The target is the Rubisco activation protein CbbO from Acidithiobacillus caldus, possibly a single domain of it.

Target sequence: MYLYLIALWGKPFDLAAMPATNPGATDRPCIDRTYIRLPSEMTQQGHVTAQEVYIASAVHAAARRMDSQPLRPKTLSARQRYLIELVEDARVEYLTFLRFPRLRQLWLDLHPSMPPDPTPFATLMWRLSRGLLELEISTDDDFLVRKAIALFQENSCETDGVAVSREIGLRLAQDIGQMRLPMNEDGLPTGAIYRDDNQHLWLE

Starting minibinder sequence: MLELTDADDKRLAERLGVMFEEHPELQEEVHRRLVDLLDKRQFSPEAMAEFQQEVVEIAAEYGDEKFLAIVREIEAR

Predicted complex (target, then binder):
């Protein structure tokens, strides 16, 4: 894996196994100041092999390390943070698949049309995530999905950094708040299995 | 064909990163080979091992003594 990452980015990364987890902790990739931490074994996802899931996860985490900058969570609601995370995941993946177009299809194969636990809110978030990977090829007719794609395409993901994701995420959070969709008290839906837990994005 | 442990893979990648700073043309060649692998959607363990072997062979031609020492150590096992 290290030779693949050096070939993508021109610099080495430190990989580690996931730490021992407590009950209720996620088995998602995570990033700290030094290490990209990946689950030791991946599970095949439909026609996507376990090896392909591992590659998708490692490359996403490396893209996060390369192209993401931290944000302060103070004054942001949980919904605002969630949507900023969703857009930032799409932004770093976009910058990566501009250079390596085949990675887009690998990541799309890990975004099936329906989320694993499809509530109305989770389904809309999943459609937003897919739409931001599909961009110009998206056929989703949902107004919010179309708006997200338009905002994403109008902004410079390459030069403006995480500020683009903050701006777009805040706009989407406002629109979603106006929809008054029911929210589960159990928390916000998880994204695609290959994406990191976004904890590294936030300065406390 | 070399059989790389995770530790071997890491050692080779770390040295290769230093070599990229000294030889930008090496970085371009390795990048092109990865783009070709990705374009062919060859993510099997066999295809990835072939890519690793190819990268090691390309880099070895640059004559970096520390890189070659790592390769010789692996070959001797």
């Amino acid at each position: 894996m290290y030779l693949y990452l050096i070939a993508l980015w021109g610099k080495p990364f430190d990989l580690a196994a996931m730490p021992a987890t407590n009950p209720g902790a996620t088995d998602r990739p995570c990033i700290d100041r030094t290490y990209i931490r990946l689950p030791s074994e991946m599970t095949q996802q439909g026609h996507v092999t376990a090896q392909e899931v591992y590659i998708a996860s490692a490359v996403h985490a490396a893209a996060r390390r390369m192209d993401s900058q931290p944000l302060r969570p103070k004054t942001l609601s949980a919904r605002q943070r969630y949507l900023i995370e969703l857009v930032e995941d799409a932004r770093v993946e976009y910058l990566t698949f501009l250079r390596f177009p085949r990675l887009r299809q690998l990541w799309l194969d890990l975004h099936p049309s329906m989320p694993p636990d499809p509530t109305p809110f989770a389904t809309l978030m999943w459609r937003l995530s897919r739409g931001l990977l599909e961009l110009e090829i998206s056929t989703d007719d949902d107004f919010l999905v179309r708006k997200a794609i338009a905002l994403f395409q109008e902004n410079s993901c390459e030069t403006d950094g995480v500020a683009v994701s903050r701006e777009i995420g805040l706009r989407l959070a406002q629109d979603i708040g106006q929809m008054r969709l029911p929210m589960n008290e159990d928390g916000l839906p998880t994204g695609a299995i290959y994406r990191d837990d976004n904890q590294h994005l936030w300065l406390e | 064909m070399l059989e790389l442990t995770d530790a071997d893979d890491k050692r080779l990648a770390e040295r290769l990163g230093v070599m990229f700073e000294e030889h930008p043309e090496l970085q371009e060649e390795v990048h092109r080979r990865l783009v070709d692998l990705l374009d062919k959607r060859q993510f099997s363990p066999e295809a990835m091992a072939e890519f690793q072997q190819e990268v090691v062979e390309i880099a070895a031609e640059y004559g970096d003594e520390k890189f070659l020492a790592i390769v010789r150590e692996i070959e001797a096992r």

All structures and outcomes below are model predictions, and none was measured in an experiment.

## Candidate 1

The binder mutations D9->E, E21->K and A60->R together were predicted to improve binding over the starting design. In binder helix 1, D9 had hydrogen bonded to the backbone of target M1, Y2 and L3 and rested against Y2. E9 kept those bonds and also lay against M1 and L3. A carboxylate suits the exposed backbone NH groups at the start of a helix, and the longer glutamate may have added packing while still reaching them.

Elsewhere, binder H31 gained a hydrogen bond to the backbone of target A7, and binder A13 lost touch with target L3. Positions 21 and 60 had no lasting target contact before or after, so E9 was the likeliest contributor, though it was not tested alone. All three mutations were carried forward.

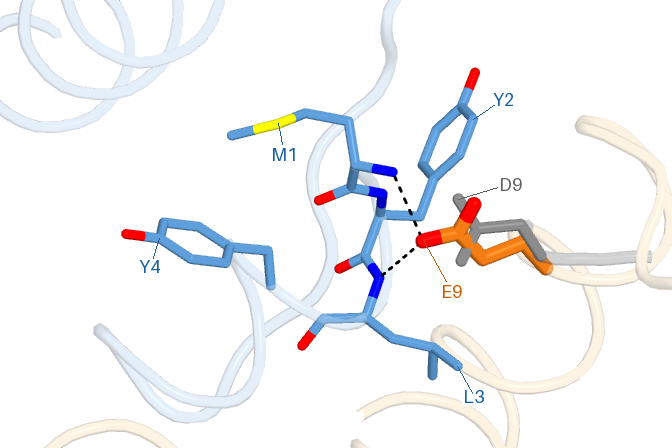
Binder D9->E near target M1, Y2, L3 and Y4, with the old side chain in gray, the new one in orange and the target residues in blue. Each close-up shows one of several predicted models, with close polar atoms joined by dashes; the description keeps to bonds found in a majority of the models.

## Candidate 2

Combining E9->D, K10->R and Q27->R gave a poorer predicted binder than the best design so far, and the set was dropped. Aspartate at position 9 kept the backbone hydrogen bonds but gave up packing with target M1 and L3, although binder A13 regained L3. R10 did what lysine had done, lying against target Y2 and forming a salt bridge with target D14. In helix 2, Q27 had rested on target G10, whereas R27 only grazed target W9 and G10. Looser packing at either position 9 or 27 could account for the decline.

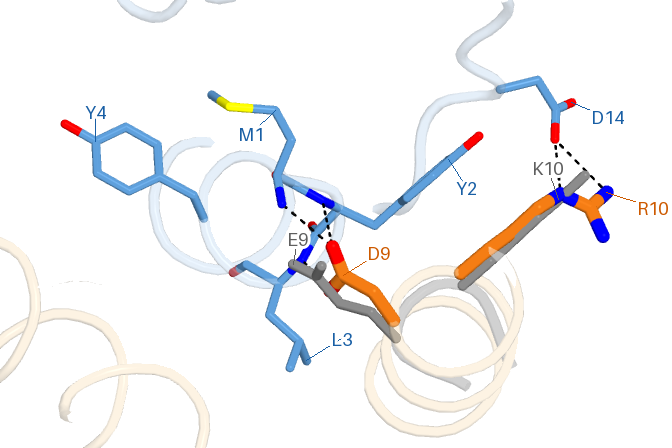
Binder E9->D and K10->R beside target M1, Y2, L3, Y4 and D14.

## Candidate 3

With M48->L and Q52->F in helix 3, the design ranked lower, and neither mutation was kept. L48 retained methionine's contact with target Y4 and added target Q51. F52 stayed against target L3 and also reached Y4. However, binder E9 lost its packing with target M1, and binder H31 lost its hydrogen bond to target A7. The new hydrophobic contacts may have come at the cost of the fit in the other helices.

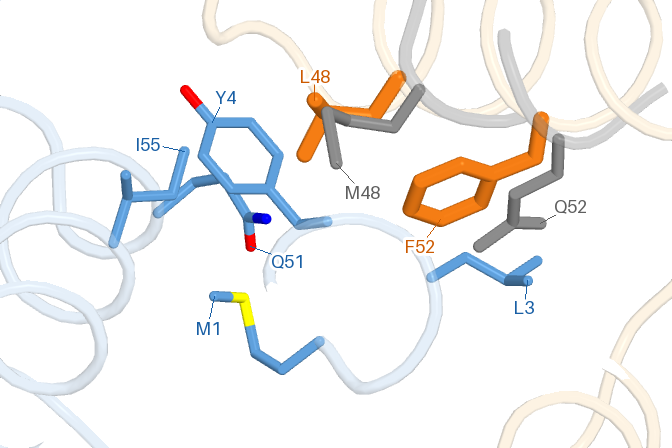
Binder M48->L and Q52->F with target M1, L3, Y4, Q51 and I55.

## Candidate 4

The pair E9->L and H31->D was expected to hurt binding and was discarded. L9 still touched target Y2 and L3, but a hydrocarbon side chain cannot accept hydrogen bonds, and those to the backbone of target M1, Y2 and L3 disappeared. In helix 2, H31 had bonded to the backbone of target A7 and leaned on target F100, while D31 merely brushed A7. Unlike histidine, a charged aspartate cannot donate a hydrogen bond to a backbone carbonyl.

Binder F51 also lost target A7, while binder V55 picked up target L3. The missing hydrogen bonds were a plausible cause, but the two mutations could not be judged separately.

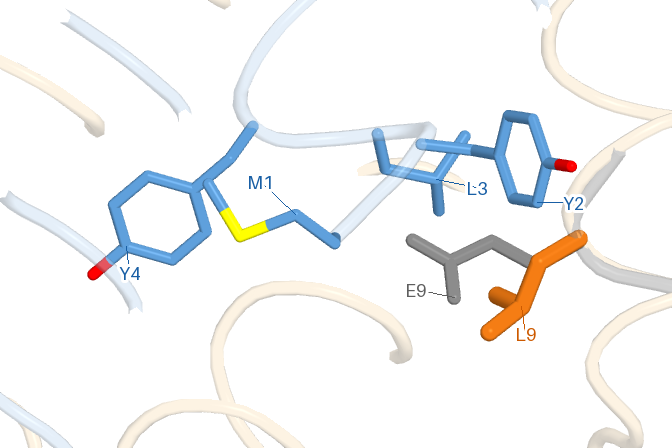
Binder E9->L next to target M1, Y2, L3 and Y4.

## Candidate 5

D6->E, K10->R and V30->L were jointly predicted to impair binding, so the best design so far stood. E6 settled against target Y2, which D6 had hardly reached, and R10 preserved lysine's contacts with target Y2 and D14. In helix 2, the larger L30 made only a glancing contact with target A7, where valine had fitted closely. Binder E9, though unchanged, lost its packing with target M1 and its hydrogen bonds to target Y2 and L3. This suggested that the glutamate helps only when the surrounding residues leave it well positioned.

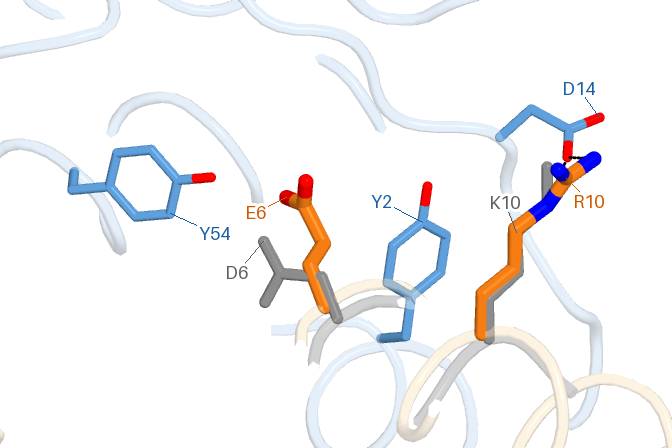
Binder K10->R and D6->E near target Y2, D14 and Y54.

## Candidate 6

A design carrying E9->D, E50->D and Q52->K ranked lower and was set aside. D9 held the backbone hydrogen bonds and touched target Y2 and L3, but no longer lay against M1. Binder A13 again picked up target L3. Position 50 had no lasting target contact in either form, and K52 rested on L3 as glutamine had. These small shifts did not clearly explain the result, although both returns to aspartate at position 9 had now accompanied a decline.

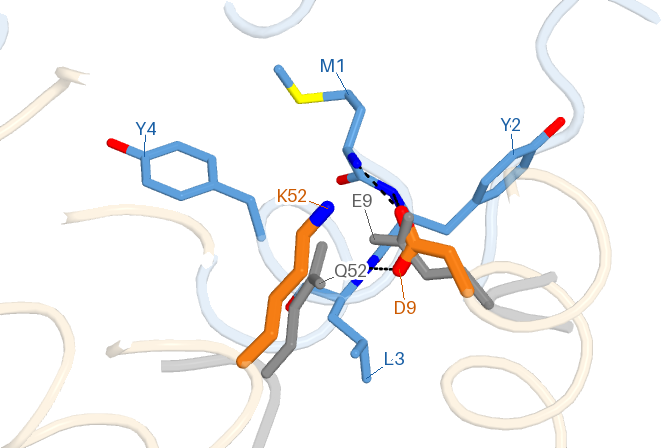
Binder E9->D and Q52->K with target M1, Y2, L3 and Y4.

## Candidate 7

Making E14->K, P45->T and M48->N left predicted binding about the same, and the mutations were not adopted. Binder E14 had rested on target P12, close to the like charge of target D14. Lysine removed that pairing but formed no salt bridge and scarcely reached P12. In helix 3, T45 hydrogen bonded to target Q51, which proline had simply lain against, and N48 kept the contact with target Y4. Either these positions were tolerant, or gains and losses cancelled.

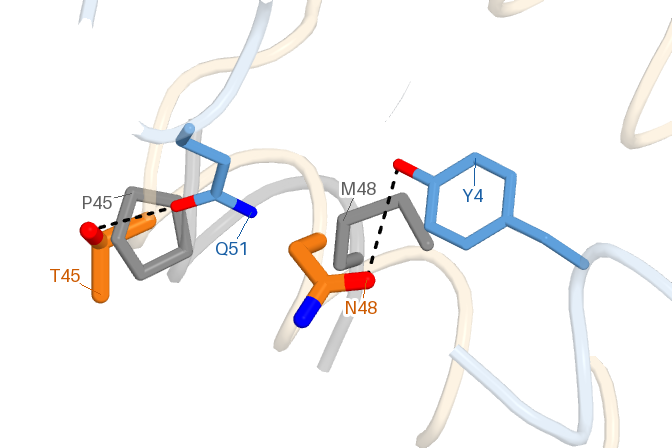
Binder M48->N and P45->T beside target Y4 and Q51.

## Candidate 8

K10->P, E14->Q and F43->L were predicted to be harmless as a group, but offered no gain and were not kept. P10 still touched target Y2 but could not form the salt bridge to target D14. Binder Q14 stayed on target P12 without the like charge. In the loop after helix 2, L43 kept phenylalanine's contacts with target E52 and I55 and added Y4, while binder L38 lost target F100. The salt bridge from position 10 therefore appeared dispensable, at least with the nearby glutamate neutralized.

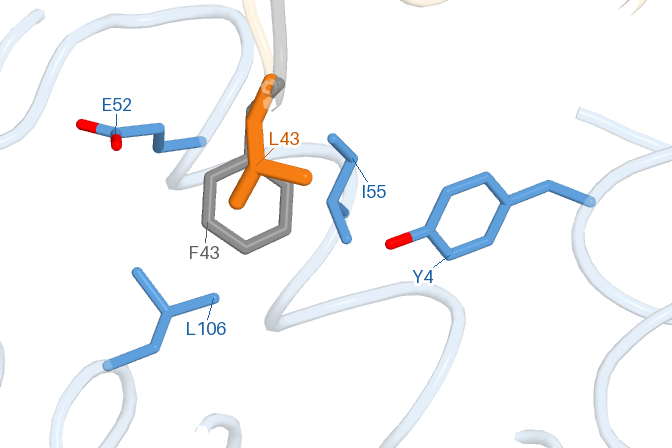
Binder F43->L among target Y4, E52, I55 and L106.

## Candidate 9

The single mutation F51->L was predicted to be harmful and was rejected. The phenylalanine in helix 3 had reached target A7, whereas leucine lay against target Y4 instead. Alanine's small side chain leaves room on a helix surface, and the aromatic ring probably filled it in a way the shorter leucine could not.

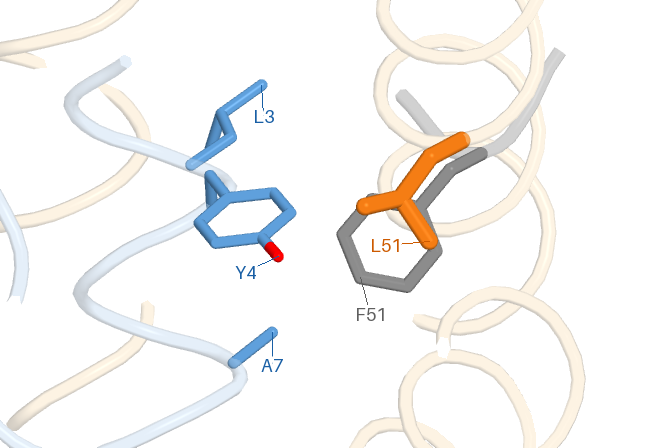
Binder F51->L with target L3, Y4 and A7.

## Candidate 10

L34->I alone produced a better predicted binder, which became the best design so far. Both side chains sat in helix 2 against target Y4, A7 and L8, and the visible difference was that binder L37 gained contact with Y4. Isoleucine is as hydrophobic as leucine but branches closer to the backbone. Its shape may have let this helix settle more snugly against the target's first helix.

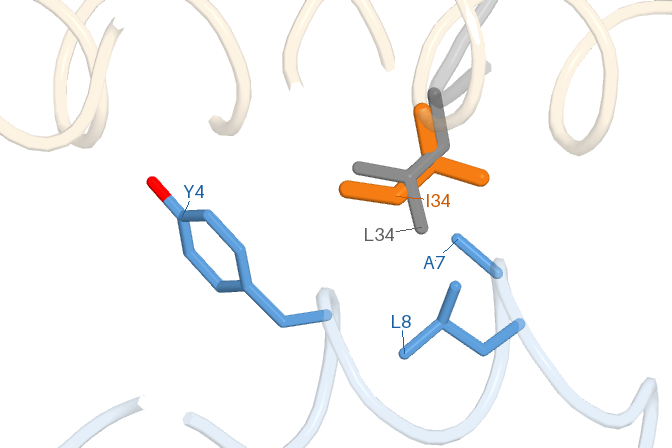
Binder L34->I facing target Y4, A7 and L8.

## Candidate 11

Next, I34->A and L38->I were expected to help, and both were carried forward. Despite its size, A34 still touched target Y4, A7 and L8, and its backbone now hydrogen bonded to Y4. One turn along, I38 kept leucine's contacts with target F100 and L103 and added L8 and R102. Binder H31 gained packing and a backbone hydrogen bond with target L8, and binder R41 came to rest on target L106. Binder A13 lost target I6.

A smaller residue at position 34 plausibly let helix 2 draw closer and brought its neighbours into reach, though neither mutation was tested alone.

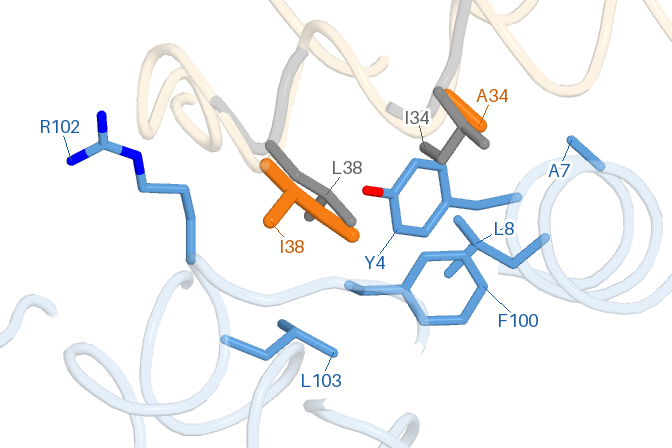
Binder L38->I and I34->A with target Y4, A7, L8, F100, R102 and L103.

## Candidate 12

With Q52->I, the ranking was essentially unchanged, and glutamine was retained. Both residues lay against target L3, and no other contact shifted. Offering that leucine a more hydrophobic partner brought no apparent benefit.

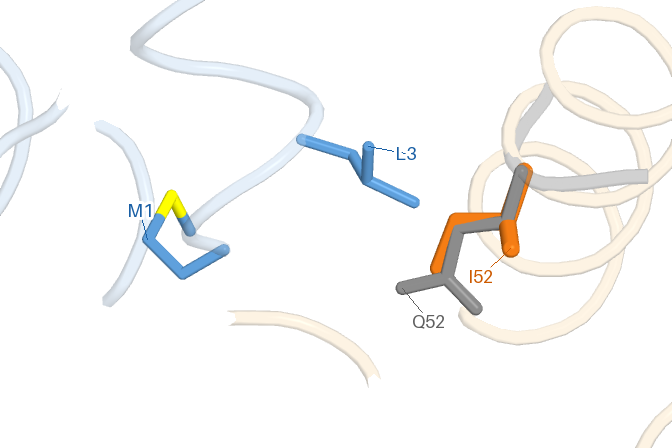
Binder Q52->I near target M1 and L3.

## Candidate 13

A34->Q on its own made a much poorer predicted binder and was discarded. Glutamine still touched target Y4, A7 and L8, and it hydrogen bonded to the backbone of Y4 and L8, replacing the bond from alanine's backbone. Around it, however, binder L37 lost target Y4, I38 lost target L8 and R41 lost target L106, which binder F43 picked up. Since leucine and isoleucine had both been accommodated here, size alone was an unlikely explanation. Burying a long polar side chain in this snug hydrophobic site probably cost more than its hydrogen bonds returned.

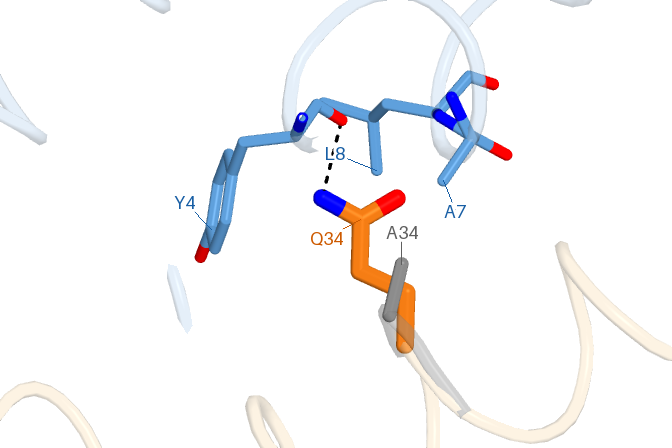
Binder A34->Q against target Y4, A7 and L8.

## Candidate 14

Together, L12->R, L16->I and R41->S were predicted to impair binding severely, and none was kept. In the loop after helix 2, R41 had formed salt bridges with target E52 and D109 and lain against target L106. Serine, short and uncharged, made no lasting contact. In helix 1, I16 only skimmed target L3 and I6, where leucine had sat firmly on I6. Position 12 hardly touched L3 either way.

Binder A34 lost its hydrogen bond to target Y4, binder F43 shifted from Y4 to target L106, and binder I38 gained Y4. Leaving the target's acidic residues without their arginine was the most likely cause, though the other mutations may have contributed.

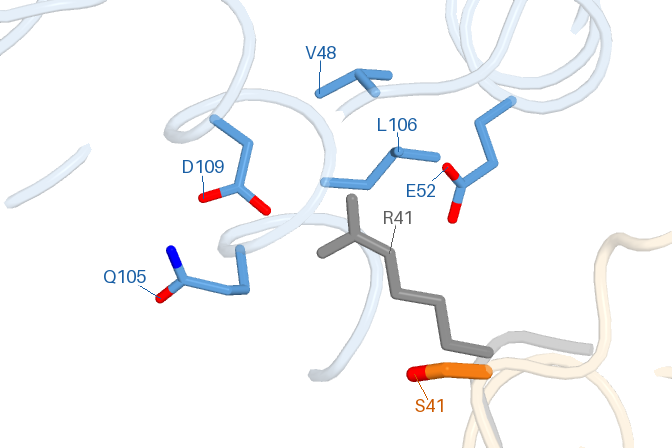
Binder R41->S with target V48, E52, Q105, L106 and D109.

## Candidate 15

Q52->F, this time alone, made no appreciable difference to predicted binding and was not adopted. The ring kept glutamine's contact with target L3 and added Y4, again showing that an extra contact need not help. This hinted that M48->L, or the combination, lay behind the decline in candidate 3, although the surrounding design had since changed.

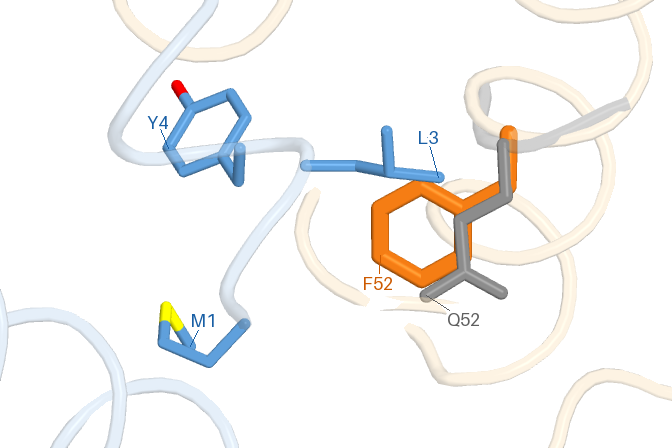
Binder Q52->F beside target M1, L3 and Y4.

## The final design

Candidate 11 was the overall best, ranking far higher than the start, with a confidently predicted interface. Relative to the start, it carried D9->E, E21->K, L34->A, L38->I and A60->R.

Final sequence: MLELTDADEKRLAERLGVMFKEHPELQEEVHRRAVDLIDKRQFSPEAMAEFQQEVVEIAREYGDEKFLAIVREIEAR

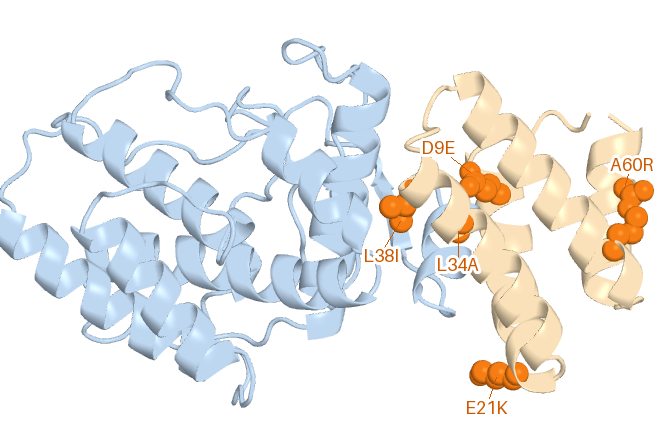
The final complex, with the target in pale blue, the binder in pale orange and the side chains that differ from the start as orange spheres.

## What the target wants

The predictions favored close hydrophobic packing along the target's first helix, from Y2 to L8, extending to F100 and L103. On the binder, that meant a small nonpolar residue at position 34, best as alanine paired with isoleucine at 38, and phenylalanine at 51 to reach target A7. Binder V30 and L16 also belonged to the favored designs, lying against target A7 and I6.

The favored polar anchors, inferred from grouped mutations, were glutamate at binder position 9 for the backbone of target M1 to L3, histidine at 31 for the backbone of A7 and L8, and arginine at 41 for E52 and D109. Binder position 52 accepted glutamine, isoleucine or phenylalanine, and positions 14, 43 and 45 appeared tolerant.

The predictions argued most directly against glutamine at 34 and leucine at 51. They also disfavored combinations that removed a polar anchor or gained a local contact while loosening the fit elsewhere.